# Sequence changes in a minibinder against a cupin type-2 domain-containing protein

The target was a bacterial cupin type-2 domain-containing protein.

Target sequence: MPDDSANALRGGATPRPLGTPFNLSEVVVGLQRDGNACLFPNAPGPPVRIAGLTVGAPLMTRPAPHAGEMHPDGDELLFVVSGRVAVLLEEPGSHRALELRPGQALVVPRGVWHRVLPKEPSQLVHITPGPGGEHRPLPGAA

Starting binder sequence: MKPLEDMTPEELREYFAEAFAHIRANGFELRGLSDPDDYDFSNISDVDIAAAHVQSALYSLAKRNR

Computed backbone of the complex, before any changes:
């Protein structure tokens, strides 16, 4: 019979055992395809990417320093906890811009280029597929 | 041409009205937050959002017309 006790502390770090509350603004949660969760510190540097879903809830006061992103591995869920954000979606032959208020969510379909901009200081939960992901540079064409 | 940060809210309203009209005149569809009345141009975040919308649409239009 397999021993499941080794999975009780799989956060990838000793400071955050499973079953202990944490602030989602301080931690990125990796939800692996086998259903196991991994916890990573929310630290400066390259984004955490796994074959699964990453969950975070950063505080956004400024737009990210890119002109859009796309997730090829699946749909992304966005959910607003506080504040207010605009989401720009690229559709064939058109662009759509919409606003999300607290309590609202949006599914960004696989492969759709999008950009999230805060209208005010906002906390946004993202549930983001990986391990792929692409960013555009800020519009460099003058 | 005056930089956006130097424009009054009234000037920004006219600037973005013209920008959205220009994009539509070139056959590209804009849906949602594409009317000056959708924005408060006294709010810098709203100006940034309008600018991002215009920039993304112009980029896509240029790619489509290549």
């Amino acid at each position: 019979m397999p021993d499941d006790s080794a999975n009780a502390l799989r956060g990838g770090a000793t400071p955050r055992p499973l079953g202990t509350p944490f602030n989602l603004s301080e931690v990125v949660v990796g939800l692996q395809r086998d259903g196991n969760a991994c916890l990573f510190p929310n630290a400066p540097g390259p984004p955490v990417r796994i074959a699964g879903l990453t969950v975070g809830a950063p505080l956004m006061t400024r737009p990210a320093p890119h002109a859009g992103e796309m997730h090829p591995d699946g749909d992304e869920l966005l959910f607003v906890v506080s504040g207010r954000v605009a989401v720009l979606l690229e559709e064939p032959g058109s662009h759509r811009a919409l606003e999300l208020r607290p309590g609202q969510a949006l599914v960004v379909p696989r492969g759709v280029w999008h950009r999230v901009l805060p209208k005010e200081p906002s906390q946004l939960v993202h549930i983001t597929p990986g391990p792929g992901g692409e960013h555009r540079p800020l519009p460099g064409a003058a | 041409m005056k930089p956006l940060e130097d424009m009054t809210p009234e000037e920004l309203r006219e600037y973005f009205a013209e920008a959205f009209a220009h994009i539509r005149a070139n056959g590209f569809e804009l849906r949602g937050l594409s009317d000056p009345d959708d924005y408060d141009f006294s709010n810098i975040s709203d100006v940034d959002i309008a600018a991002a919308h215009v920039q993304s649409a112009l980029y896509s239009l240029a790619k489509r017309n290549r």

All structures and binding outcomes described here were predicted computationally, and none was measured.

## F28H and I49W

The paired change F28H and I49W was predicted to be strongly affinity-reducing relative to the starting design. Binder Phe28, in a loop, had rested against target Gly93, Ser94 and His95, while Ile49, in the second helix, had met target Ala86, Leu117 and Lys119. The variant could not be placed reliably on the target. Histidine is more polar than phenylalanine and tryptophan much bulkier than isoleucine, so either change could have been responsible.

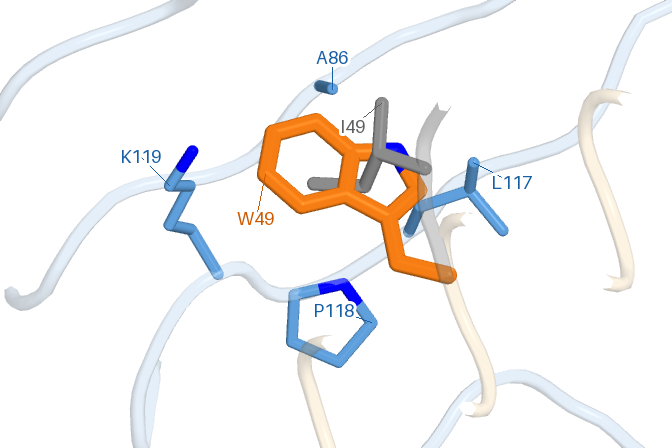
I49W near target Ala86, Leu117, Pro118 and Lys119, with the old side chain in gray, the new one in orange and target residues in blue. Only one of the repeated predictions is pictured each time, with dashes for its possible hydrogen bonds; the text follows the consensus of the predictions, so the two can differ.

## R31F

Variant R31F gave approximate parity in predicted affinity and was not retained. In the binder's strand, Arg31 had formed backbone hydrogen bonds with target His95 and Ala97 while lying against the similarly charged Arg96. Phenylalanine kept those bonds and contacted target Ser94 and Arg96, suggesting that the backbone mattered more here than the side chain.

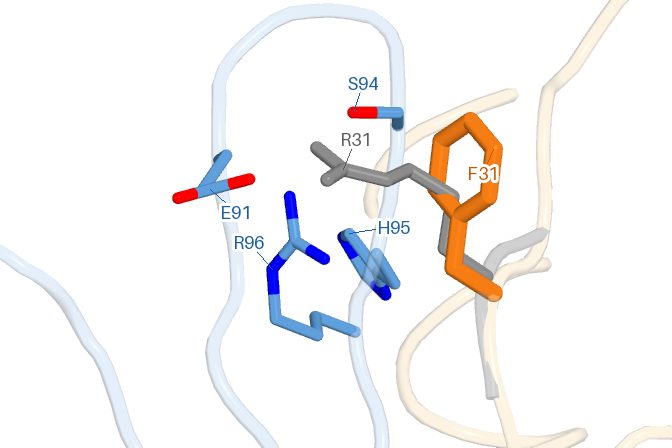
R31F beside target Glu91, Ser94, His95 and Arg96.

## S56V

When S56V was modeled, the complex was destabilized. Ser56, in the binder's second helix, had only grazed target Leu88 and His95, and no dependable binding arrangement emerged with valine. A branched side chain may have been hard to accommodate there, and the starting design remained the current lead.

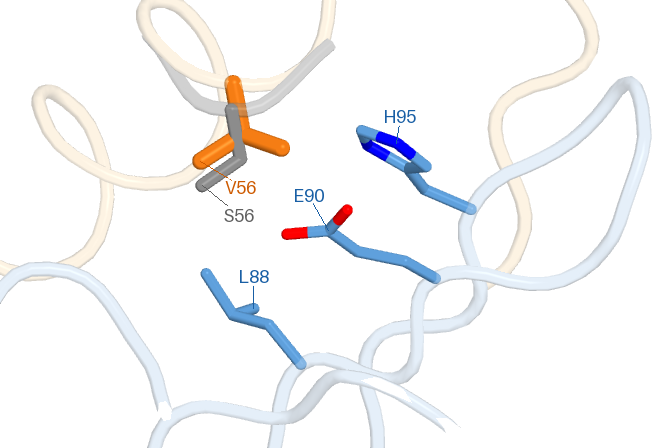
S56V with target Leu88, Glu90 and His95.

## F28E and A52G

The form carrying F28E and A52G was predicted to grip the target far less tightly. Its position on the target was uncertain. Glutamate put a charge where the binder's Phe28 ring had covered target Gly93 to His95. Glycine removed the methyl group with which binder Ala52 met target Arg115 and Leu117, and may also have loosened the second helix. These effects were not separated.

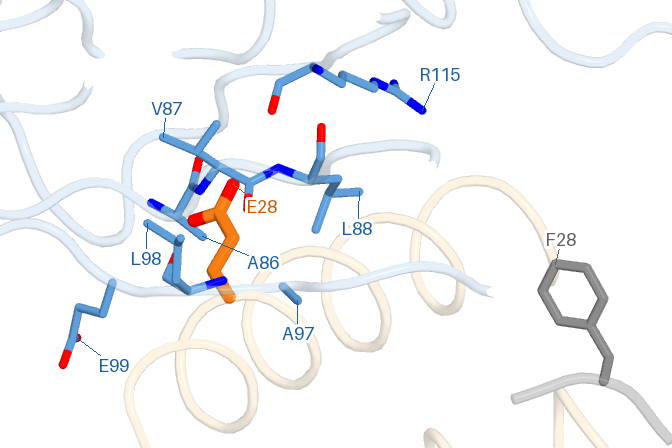
F28E, with the variant overlaid on the earlier design's pose and target Ala86, Leu88, Ala97, Glu99 and Arg115 among the residues drawn.

## H22F and F28Y

Introducing H22F and F28Y produced essentially no shift in predicted binding, and neither was kept. Position 22, in the binder's first helix, made no persistent target contact with either side chain. Tyr28 lay against target Gly93, Ser94 and His95 as phenylalanine had, consistent with an aromatic ring suiting this surface.

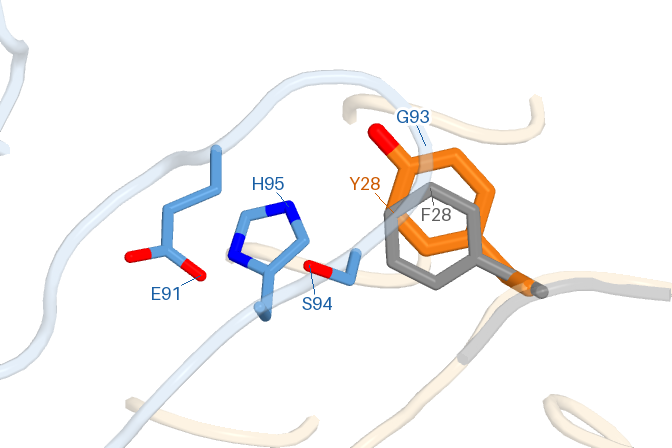
F28Y alongside target Glu91, Gly93, Ser94 and His95.

## G32M and L33F

The G32M and L33F variant was expected to bind much more weakly than the current lead. In the loop after the binder's strand, Gly32 had skimmed target Ala97 and Leu33 had rested on it. No reliable complex was obtained with the larger pair. Crowding or the loss of glycine's backbone freedom may have disturbed the adjoining strand.

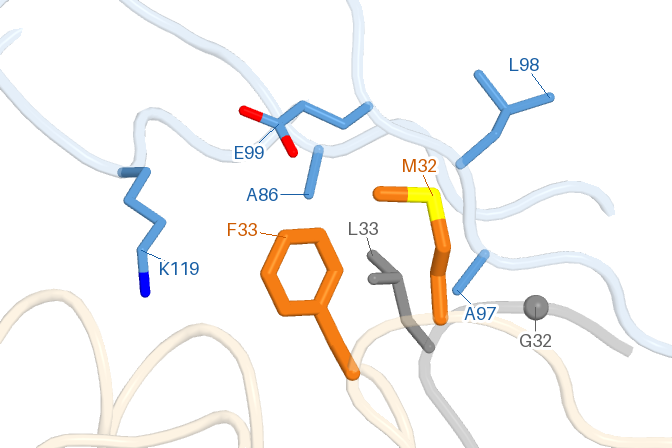
G32M and L33F near target Ala86, Ala97, Leu98, Glu99 and Lys119.

## I49E

The prediction classed I49E as strongly affinity-reducing. Binder Ile49 had occupied the patch formed by target Ala86, Leu117 and Lys119, whereas the glutamate variant had no well-defined placement. Burying a carboxylate against alanine and leucine probably cost more than the nearby lysine could repay.

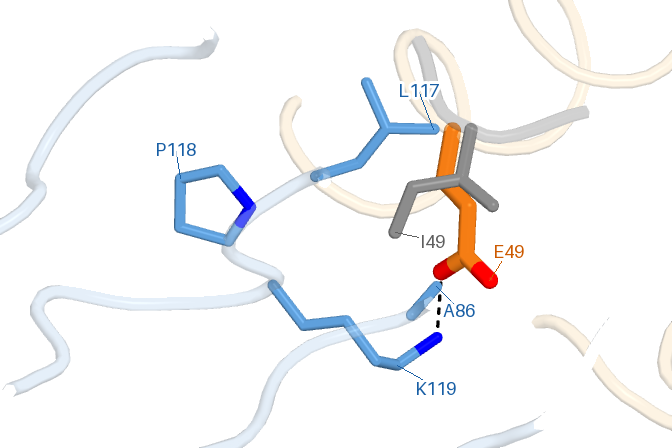
I49E with target Ala86, Leu117, Pro118 and Lys119.

## L30F

Variant L30F led to a loss of predicted affinity. This position in the binder's strand made only marginal contact with target His95 both before and after the change, so the contacts did not explain the result.

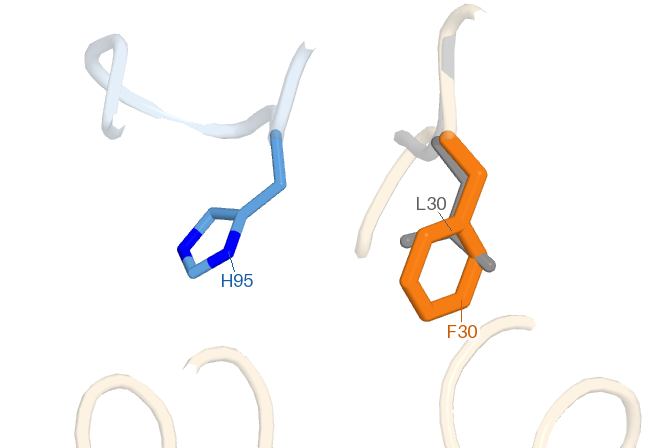
L30F near target His95.

## Y59R

Modeling Y59R yielded a more stable complex, and this variant became the current lead. Tyr59, in the binder's second helix, had leaned on target Arg136. Arginine preserved that contact and added a salt bridge to target Glu90, while binder Ser56 gained hydrogen bonds to target Glu90 and His95. The new interactions apparently outweighed the cost of placing a positive charge near Arg136.

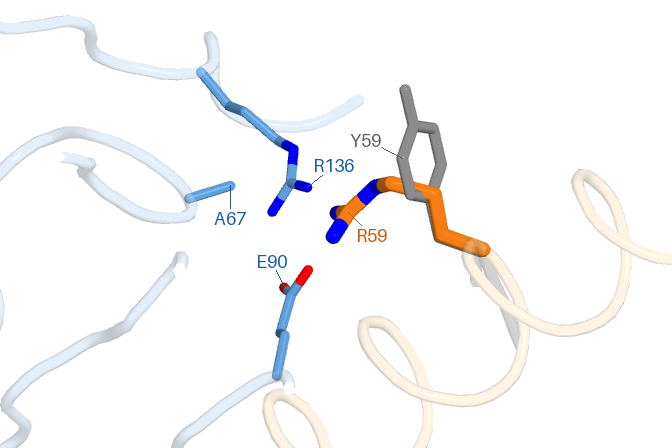
Y59R with target Ala67, Glu90 and Arg136.

## I49V

The I49V form was predicted to hold the target about as tightly as the current lead and was not adopted. Valine still reached target Ala86 and Leu117 but no longer Lys119, and binder Ala52 lost its contact with Leu117. The patch seemed to tolerate a slightly smaller aliphatic side chain.

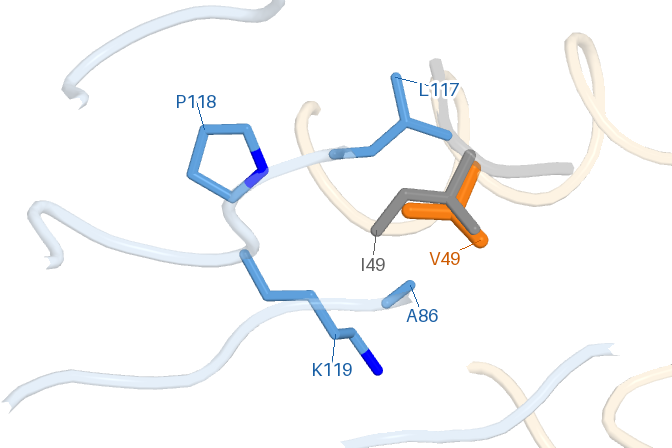
I49V beside target Ala86, Leu117, Pro118 and Lys119.

## I49V and H53F

Introducing I49V together with H53F improved predicted binding, and both were carried forward with Y59R. His53, in the binder's second helix, had contacted only target Ala97, whereas phenylalanine spanned Leu88, His95, Arg96 and Ala97. Binder Leu33 also gained a backbone hydrogen bond to target Ala97, and Val49 behaved as before. Because I49V alone had been neutral, the gain most likely came from H53F, whose larger, nonpolar ring covered the target's strands more fully.

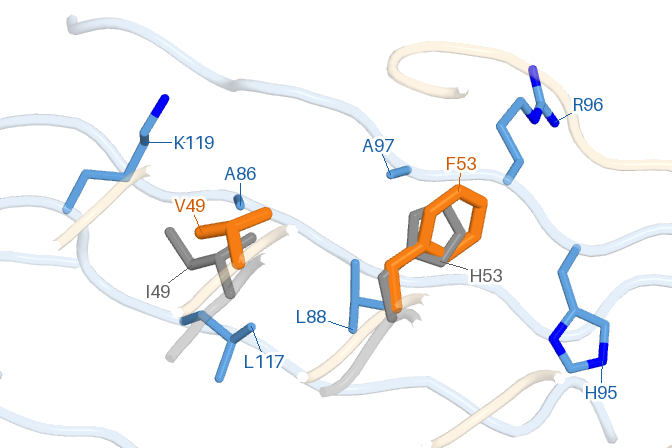
H53F and I49V with target Ala86, Leu88, His95, Arg96, Ala97, Leu117 and Lys119.

## S45G

The S45G variant was expected to bind more tightly than the current lead, which it replaced. Ser45, early in the binder's second helix, had touched target Lys119 and hydrogen-bonded to its backbone, while glycine only brushed Pro118 and Lys119. However, neighboring binder Asp46 gained a salt bridge to target Arg84 and settled against Lys119, and contact with target Leu117 passed from binder Val49 to Ala52. Removing the side chain may have let this end of the helix seat more favorably.

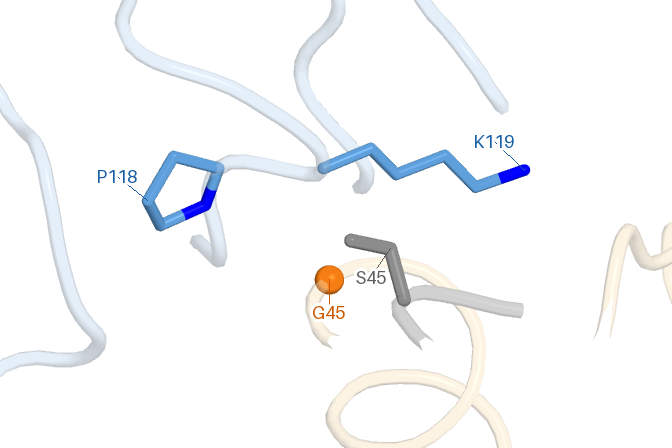
S45G near target Pro118 and Lys119.

## R31D and S56L

Together, R31D and S56L were computed to be affinity-reducing. In the current lead, binder Arg31 had a salt bridge to target Glu91; aspartate exchanged it for one to Arg96 and kept the backbone bonds. Binder Leu56 lay against target Glu90 and His95 but could not hydrogen-bond to them as serine had. The earlier S56V result pointed toward bulk at position 56 as the cause, although R31D was not tested alone.

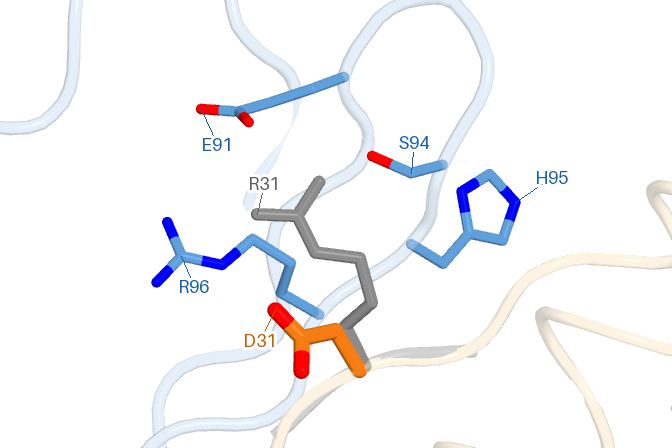
R31D with target Glu91, Ser94, His95 and Arg96.

## Y39E

Variant Y39E brought a large loss of predicted affinity. Tyr39, in a binder loop, had made only slight contact with target Ala97, and glutamate made no lasting contact. Even so, the binder shifted, losing its Arg31 salt bridge to target Glu91, its Leu33 backbone bond to Ala97 and its Asp46 packing against Lys119. The tyrosine may have supported the binder's own fold between the strand and the second helix.

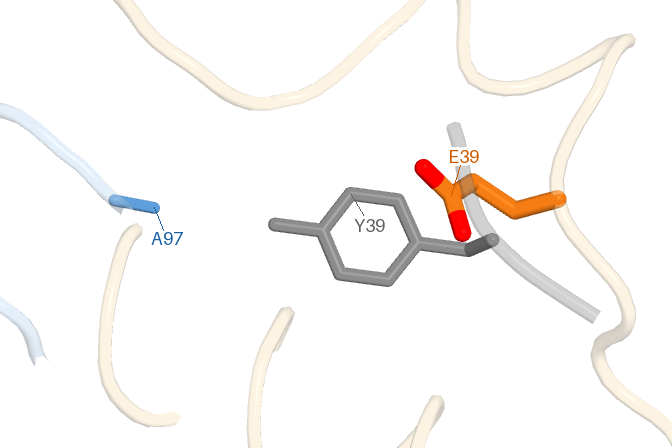
Y39E near target Ala97.

## E29K and L30K

With E29K and L30K modeled together, the complex was greatly destabilized. Glu29, in the binder's strand, had made backbone hydrogen bonds to target Gly93 and His95 and touched Ser94, while Leu30 had scarcely reached His95. The variant had no trustworthy bound position. Lysines can form the same backbone bonds, so added positive charge near target Arg96 or loss of the hydrophobic leucine offered plausible explanations.

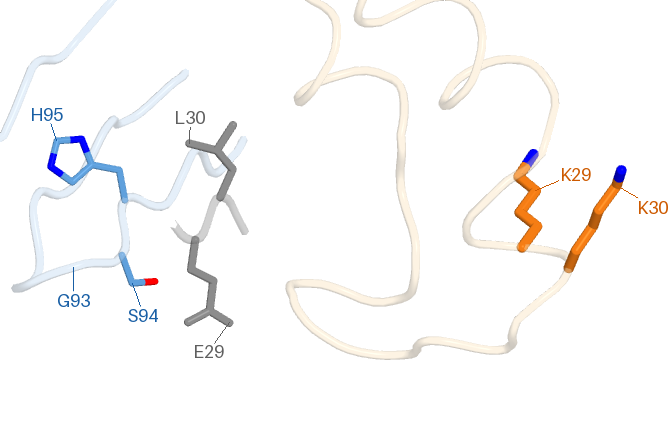
E29K and L30K, with the variant overlaid on the earlier design's pose, beside target Gly93, Ser94 and His95.

## S56A

The S56A form was predicted to grip the target about as tightly as the current lead, and serine was retained. Alanine gave up the hydrogen bonds to target Glu90 and His95 and hardly touched either residue. Taken with the valine and leucine variants, this suggested that small size mattered more than hydrogen bonding at binder position 56.

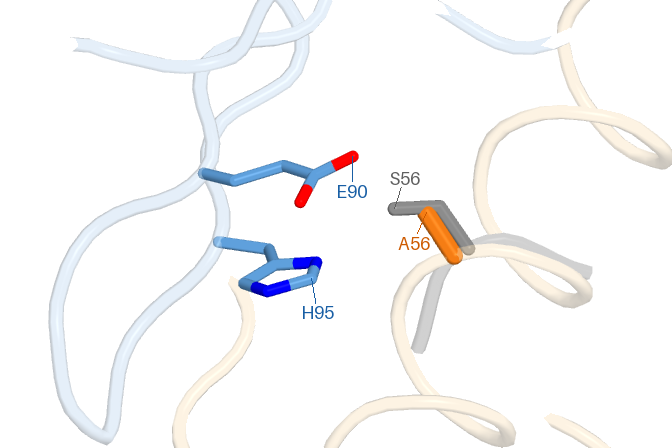
S56A with target Glu90 and His95.

## Final design

The best design carried S45G, I49V, H53F and Y59R. It was predicted to bind far better than the starting design, with a confidently modeled interface.

Final binder sequence: MKPLEDMTPEELREYFAEAFAHIRANGFELRGLSDPDDYDFSNIGDVDVAAAFVQSALRSLAKRNR

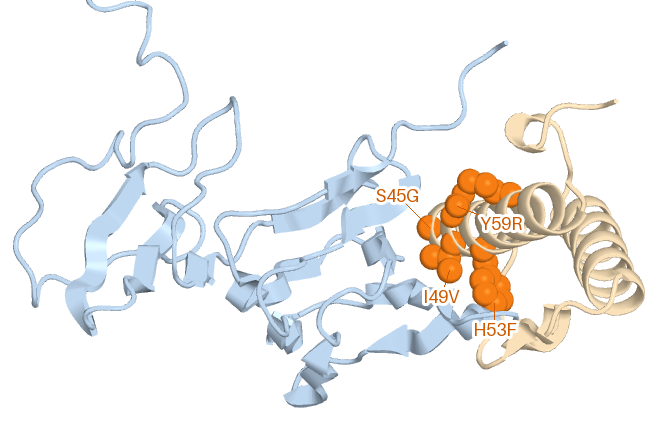
The whole final complex, with the target in pale blue, the binder in pale orange and side chains that differ from the start as orange spheres.

## What the predictions favored

The predictions favored a binder whose backbone at positions 29, 31 and 33 paired with target Gly93, His95 and Ala97, flanked by an aromatic ring at position 28. Along the second helix, they favored valine or isoleucine at 49 against target Ala86 and phenylalanine at 53 over Leu88 and His95 to Ala97, with alanine retained at 52. Complementary charges bracketed this nonpolar center: binder Asp46 paired with target Arg84 and Lys119, apparently helped by glycine at 45, and binder Arg59 paired with target Glu90. Position 56 was best kept small, as serine or alanine.

The predictions disfavored glutamate at binder position 49, valine at 56, and the replacements tried for Leu30 and Tyr39, although those two residues made little direct contact with the target. On the less certain evidence of paired changes, they also argued against histidine or glutamate at 28, lysines in the strand, glycine at 52, and added bulk at 32, 33, 49 or 56.